The starting design is a 92-residue helical minibinder aimed at an HRDC domain-containing protein from Treponema. The target sequence may cover just one domain of that protein.

Target: MRISHKLPVCPDRLLYEAIKDWRRYAVEEENVPPYVIFGDRTIEDLILRKPRTVRELLNVFGIGEIKAEKFGSALLRLVEDAGR

Starting design: QSLYERLRGKSLEELISEAVRIYSEALAKSGKISPSAQEILDTYAEVVAEEFGESGFKQFMEAIKEAKVAHGVDEEKLEAEIKKILYMAFNN

Modelled complex:
Amino acid sequence: MRISHKLPVCPDRLLYEAIKDWRRYAVEEENVPPYVIFGDRTIEDLILRKPRTVRELLNVFGIGEIKAEKFGSALLRLVEDAGR
Amino acid sequence: QSLYERLRGKSLEELISEAVRIYSEALAKSGKISPSAQEILDTYAEVVAEEFGESGFKQFMEAIKEAKVAHGVDEEKLEAEIKKILYMAFNN
């Protein structure tokens, strides 16, 4: 399922924007295009699955051991913070 | 209909030829790629990576490299950048 910028303001849209903002920061640090960090499909799957552990994060499309190691703490925090 | 969705139905050869044309025209016109043009070209690259995997993406990036070298960009710098992109995109 794709999260559209046209959806009403809701927790999922806020989470989507938070993940996109964080990716923008990672792009600046890594000097690579955004899709190289992770694509929009990965963001959609993060919102769908809302992982709370590294094990759950590894089930997310486009997230394997390397990206979980590099980005997992930040991604899990974003999901947790959006749940409040 | 997003650009991503319009590009998904295209062959690898079509995506390469279109992206090379966009790069070559932009470089010939101004010597650099505008932020909006780069966003378009990133969408081409993303579609290629997702639809054609690492092998197709390597073909795509080599063609883009050749176009940039033809316009004076340092080949050794480009090879280093491509290596980093390949690693990060296909080592999840």

The binder's D42, A45 and E46 in helix 3 and F57 in helix 4 gather around the target's Y35. From helix 5, K84, I85 and M88 cover the target's E30, V32, P33 and V36. The binder's last residue, N92, hydrogen bonds to the backbone of the target's G64 through K67.

None of these binders has been made or tested, so every structure and binding effect here is a prediction. Each candidate mutates the working design, meaning the best binder so far, and is compared with it.

## Candidate 1: M88Y

How does M88Y affect the predicted favourability of binding?

Result: It goes down. M88, in helix 5, rests against the target's E30, V32 and V36, and its backbone hydrogen bonds to the target's K67. With tyrosine, the binder's placement becomes uncertain. A rigid, polar-tipped ring may fit this spot less easily than flexible methionine.

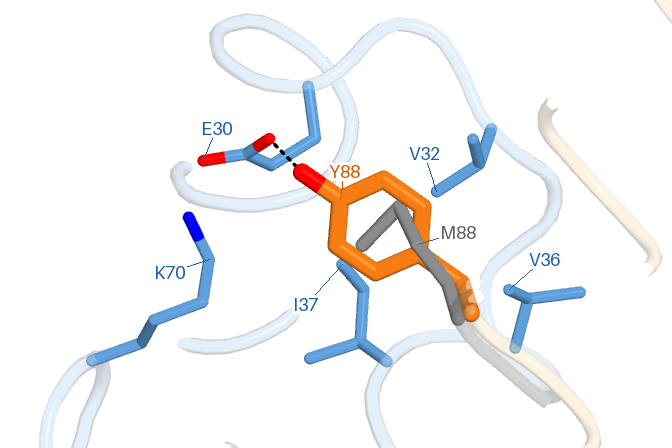
M88Y near the target's E30, V32 and V36, with the old side chain gray, the new one orange and target residues blue. Each close-up shows one of several predicted models, with close polar atoms joined by dashes; some don't hold up in repeat predictions, and the text doesn't count them.

## Candidate 2: E5D

Does E5D tend to improve or spoil modelled binding?

Result: It seems to do neither. In helix 1, glutamate and the shorter aspartate both only graze the target's R2, so there is probably little to gain or lose. The working design keeps E5.

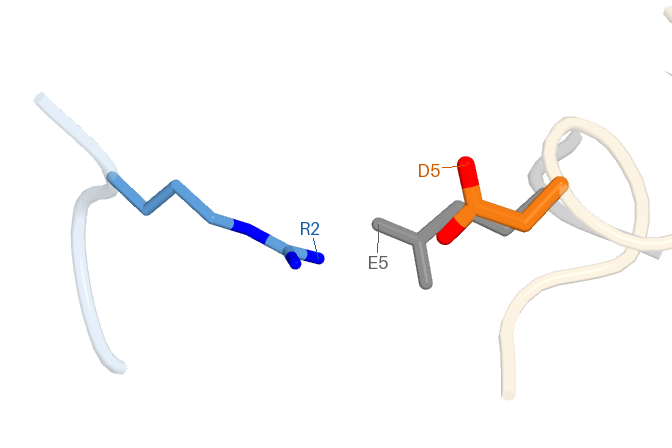
E5D beside the target's R2.

## Candidate 3: E46Q

Does E46Q reduce predicted binding?

Result: No, it increases it. E46, in helix 3, touches the target's Y35, while Q46 also reaches G39 and D40. Removing a negative charge plausibly lets this helix settle beside the acidic D40.

Elsewhere, the binder's Y4 meets the target's D40, E50 hydrogen bonds to that residue's backbone, and R8 forms a salt bridge with the target's E44. I85 loses contact with the target's P33. E46Q joins the working design.

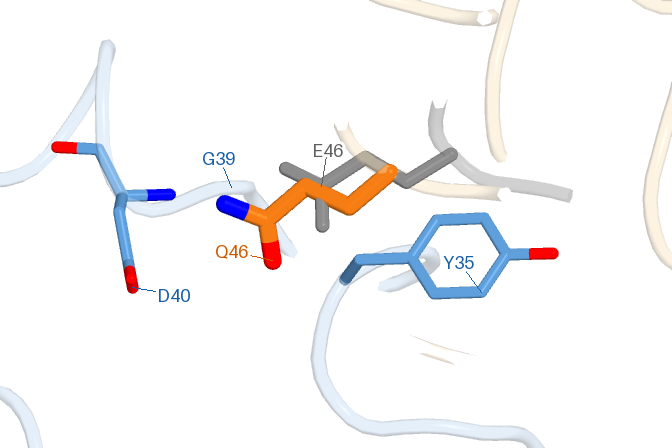
E46Q with the target's Y35, G39 and D40.

## Candidate 4: F57I

Is F57I expected to make the binder stick better?

Result: No, predicted binding is far worse. F57, in helix 4, lies against the target's Y35, which isoleucine hardly reaches. The binder's A49 picks up Y35, but D42 loses it, and the R8 salt bridge and M88 backbone hydrogen bond disappear. Hydrophobicity alone seems a poor substitute for the ring's reach and flat face.

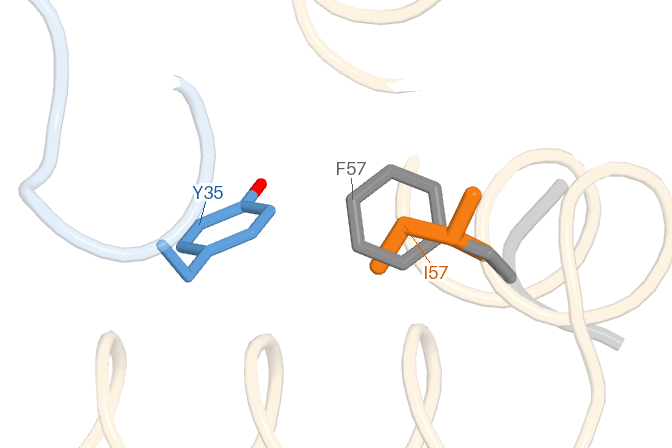
F57I beside the target's Y35.

## Candidate 5: Y4H and K84T

What do Y4H and K84T do to the computed favourability of binding?

Result: It falls. Histidine preserves helix 1's contact with the target's D40. In helix 5, threonine gives up K84's hydrogen bond to the target's E30 backbone and its contact with V32. Q46 gains a hydrogen bond to the target's D40, but D42, I85 and M88 each lose some contact. The shorter side chain at 84 is a plausible cause, though the two mutations cannot be separated.

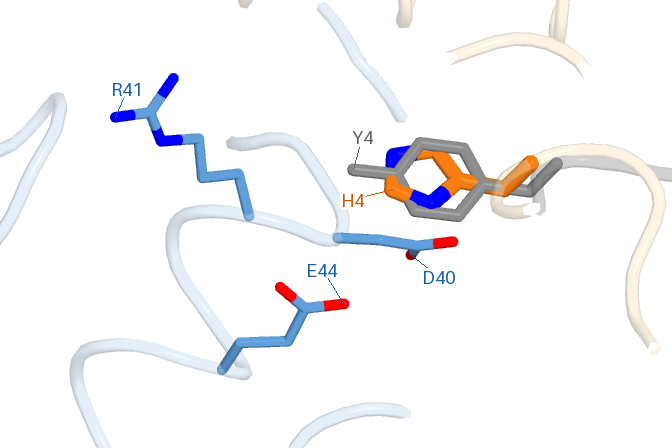
Y4H near the target's D40, R41 and E44.

## Candidate 6: R8Q, E50T and N91Q

Do R8Q, E50T and N91Q together improve or spoil predicted binding?

Result: They spoil it badly, leaving no reliable placement. Beforehand, the loop residue R8 pairs with the target's E44, and N91, near the binder's end, brushes the target's I66. E50, in helix 3, hydrogen bonds to the target's D40 and R41 backbone and touches R41 and F61. Losing either charged side chain could matter, but no single mutation can be blamed.

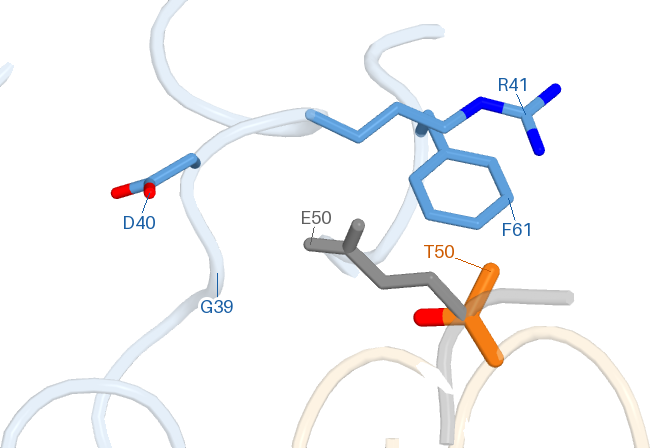
E50T near the target's G39, D40, R41 and F61.

## Candidate 7: E50Q and A89D

Do E50Q and A89D reduce modelled binding?

Result: Yes, sharply, and the binder has no dependable position. Glutamine keeps E50's length but lacks the charge that suits the target's backbone NH groups at D40 and R41. In helix 5, A89D puts a charge where alanine touches the target's hydrophobic V36. Either could be costly.

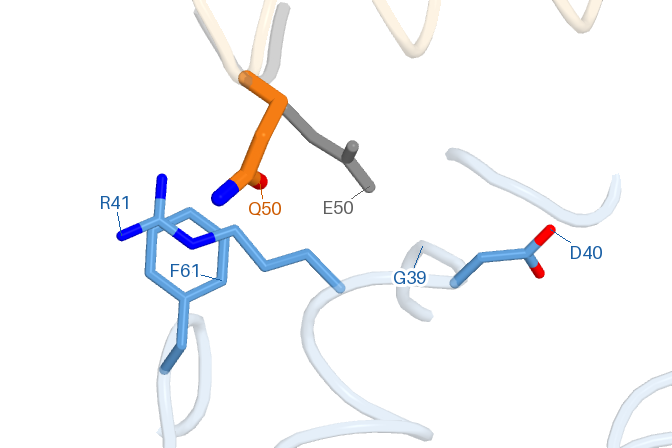
E50Q, laid onto the earlier design's pose, near the target's G39, D40, R41 and F61.

## Candidate 8: Y4F and N92F

Are Y4F and N92F predicted to make the binder stick better?

Result: No, expected binding is far worse, with no trustworthy pose. Y4F removes a hydroxyl from the residue touching the target's D40. N92F replaces the polar terminal residue that lies against the target's G62 and hydrogen bonds along G64 through K67. A bulky ring might disturb that backbone pairing, but its effect is not isolated.

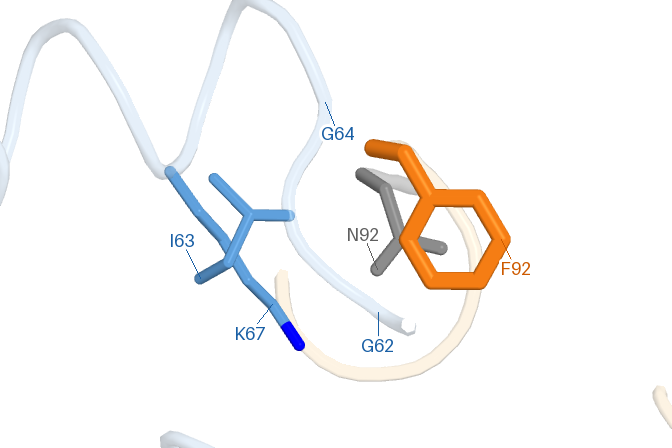
N92F near the target's G62, I63, G64 and K67.

## Candidate 9: E50D

How does the predicted favourability of binding respond to E50D?

Result: It drops. Aspartate still touches and hydrogen bonds to the target's R41, but loses the bond to the D40 backbone and the contact with F61. The binder's E51 gains a salt bridge to the target's R41, while D42 lets go of the target's P33. With the charge unchanged, glutamate's extra reach appears to matter.

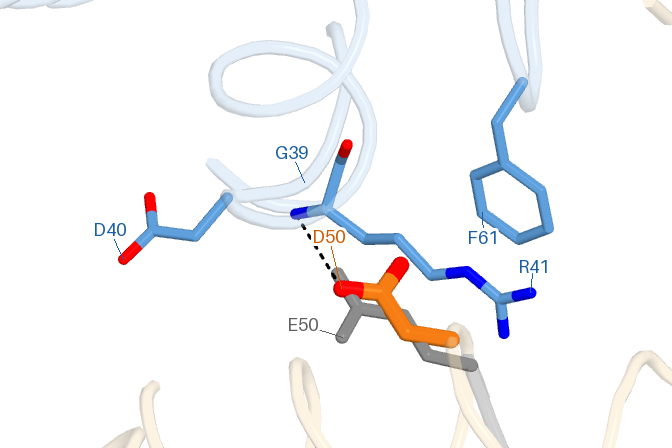
E50D with the target's G39, D40, R41 and F61.

## Candidate 10: D42E and N91L

Do D42E and N91L tend to help or harm computed binding?

Result: They harm it greatly, and the binder's position becomes unclear. D42E lengthens a helix 3 side chain that sits against the target's P33 and Y35. N91L makes a glancing neighbour of the target's I66 hydrophobic. Crowding at position 42 is possible, but the contacts do not settle the cause.

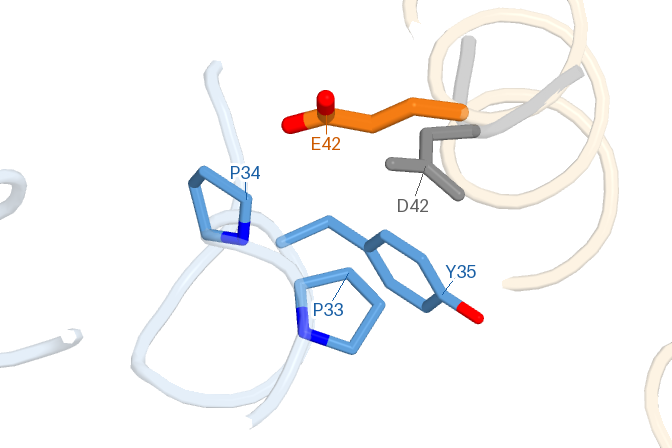
D42E, laid onto the earlier design's pose, near the target's P33, P34 and Y35.

## Candidate 11: E51D and I85Y

Do E51D and I85Y weaken predicted binding?

Result: No, they strengthen it. In helix 5, I85 touches only the target's V36, whereas Y85 spreads across V32, P33 and V36. A broad ring suits this hydrophobic patch. In helix 3, E51 has no lasting target contact, and D51 just skims the target's R41.

Q46 gains a hydrogen bond to the target's D40, although R8 loses its salt bridge and sits near the target's like-charged R41. Tyrosine looks the likelier contributor, but it is not tested alone. Both mutations enter the working design.

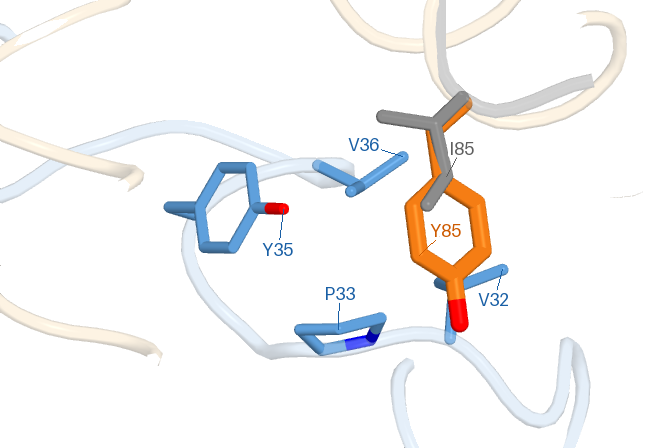
I85Y with the target's V32, P33, Y35 and V36.

## Candidate 12: K84H

Is K84H expected to give a tighter hold on the target?

Result: No, predicted binding is worse. Histidine loses lysine's hydrogen bond to the target's E30 backbone and only grazes V32. The binder's M88 also loses contact with E30. As with threonine earlier, a shorter, largely uncharged side chain seems less able to serve this edge of the interface.

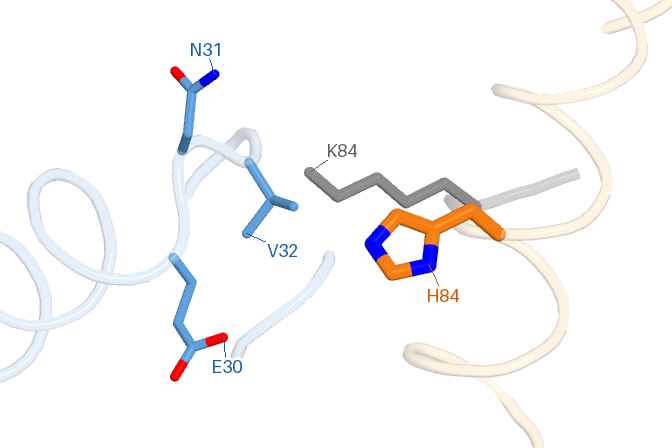
K84H near the target's E30, N31 and V32.

## Candidate 13: H71N, E76K and L86E

How do H71N, E76K and L86E affect the modelled favourability of binding?

Result: It goes up. Position 71 is in helix 4, and 76 and 86 are in helix 5. None holds a steady contact with the target before or after, so the contacts do not explain the gain. All three mutations are carried into the working design.

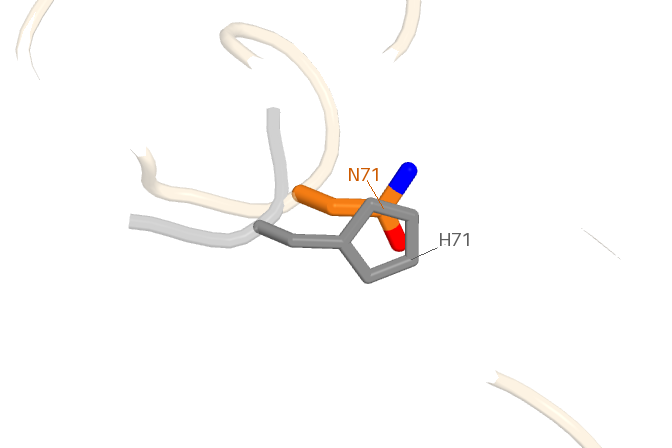
H71N, with no target residue close enough to be drawn.

## Candidate 14: F57N

Does F57N improve or spoil predicted binding?

Result: It spoils it severely. The small, polar asparagine scarcely meets the target's Y35. The binder's A49 again picks up that contact, while D42 loses the target's P33 and Y35, and Q46 loses its hydrogen bond to the target's D40. Together with F57I, this suggests that the aromatic ring helps seat neighbouring helix 3.

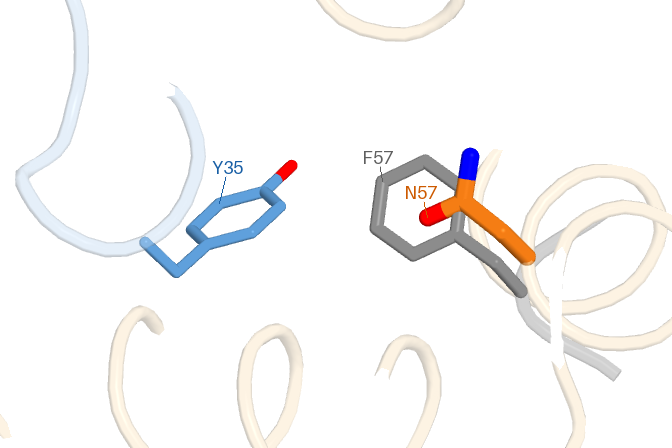
F57N beside the target's Y35.

## Candidate 15: Y4F, M88F and N92R

Do Y4F, M88F and N92R reduce computed binding?

Result: Yes, by a wide margin. F4 still touches the target's D40, and R92 preserves the terminal backbone pairing, extending it to the target's E65. F88 keeps the target's E30, V36 and K67, loses V32, and reaches I37 and F71. Q46 loses its hydrogen bond to the target's D40.

The contacts do not readily explain so large a drop. Both candidates with a ring at 88 fare poorly, as do both with Y4F, so the cause remains open.

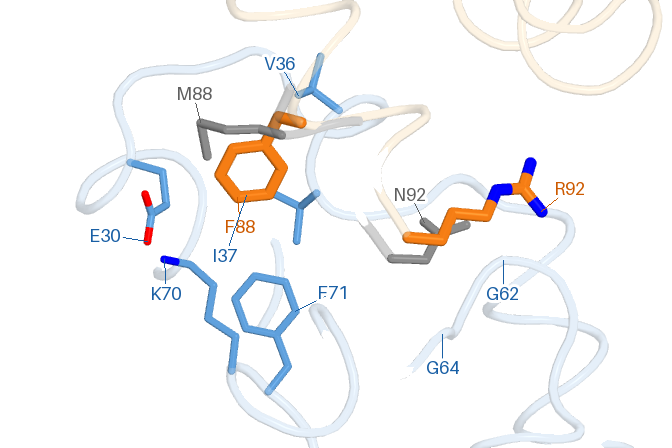
N92R and M88F near the target's E30, V36, I37, G62, G64, K70 and F71.

## Candidate 16: E50Q and K84H

Are E50Q and K84H predicted to make the binder stick better?

Result: No, modelled binding is much worse. Q50 still touches the target's R41 but loses E50's hydrogen bonds to the D40 and R41 backbone. K84 by now only brushes the target's E30, N31 and V32, and H84 brushes just V32.

Q46 loses the target's G39 and shifts its hydrogen bond to the D40 backbone, while A89 loses its backbone bond to the target's K67. K84H alone costs less in an earlier design, suggesting that removing E50's charge adds to the damage.

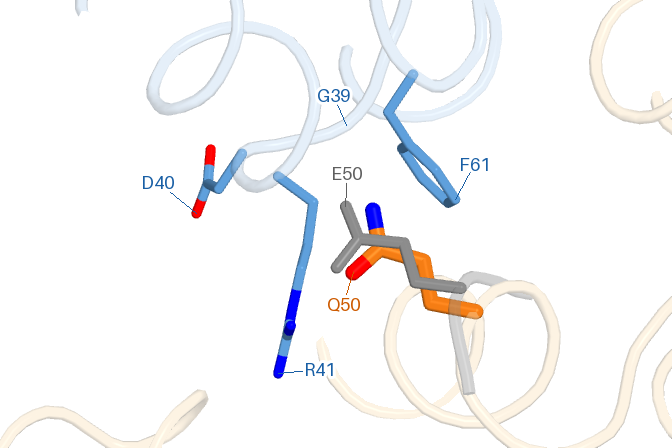
E50Q near the target's G39, D40, R41 and F61.

## What this target wants

The best design is candidate 13, carrying E46Q, E51D, H71N, E76K, I85Y and L86E. It is predicted to bind far better than the start, with a confidently modelled interface.

Final design: QSLYERLRGKSLEELISEAVRIYSEALAKSGKISPSAQEILDTYAQVVAEDFGESGFKQFMEAIKEAKVANGVDEKKLEAEIKKYEYMAFNN

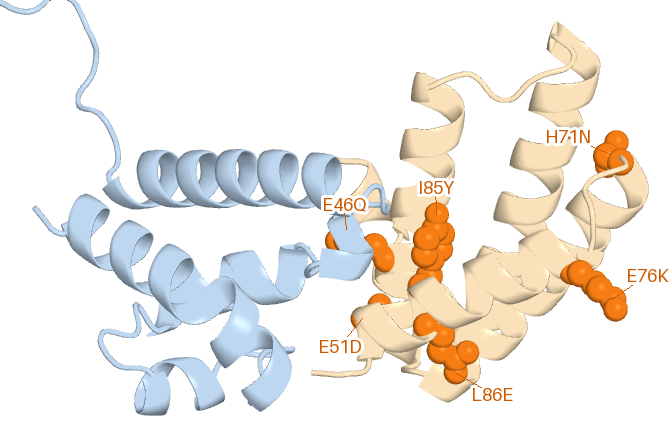
The final complex, with the target pale blue, the binder pale orange and side chains that differ from the start as orange spheres.

Around the target's Y35, the predictions favor aromatic F57, with compact D42 and A45 alongside. Beside the target's D40, which Y4 also touches, they favor neutral Q46 over glutamate. Position 50 seems to need both glutamate's length and its charge to engage the target's D40 and R41 backbone.

On the target's hydrophobic patch at V32, P33 and V36, the best design uses broad Y85 and flexible M88, with long, positive K84 at the edge. A89 and N92 complete the interface through backbone hydrogen bonds to the target's G64 to K67 stretch.

The predictions argue most clearly against removing the ring at 57, shortening or neutralizing E50, and placing histidine at 84 or tyrosine at 88. Replacing Y4, D42, A89 or N92 also looks risky, though that evidence comes only from combined mutations.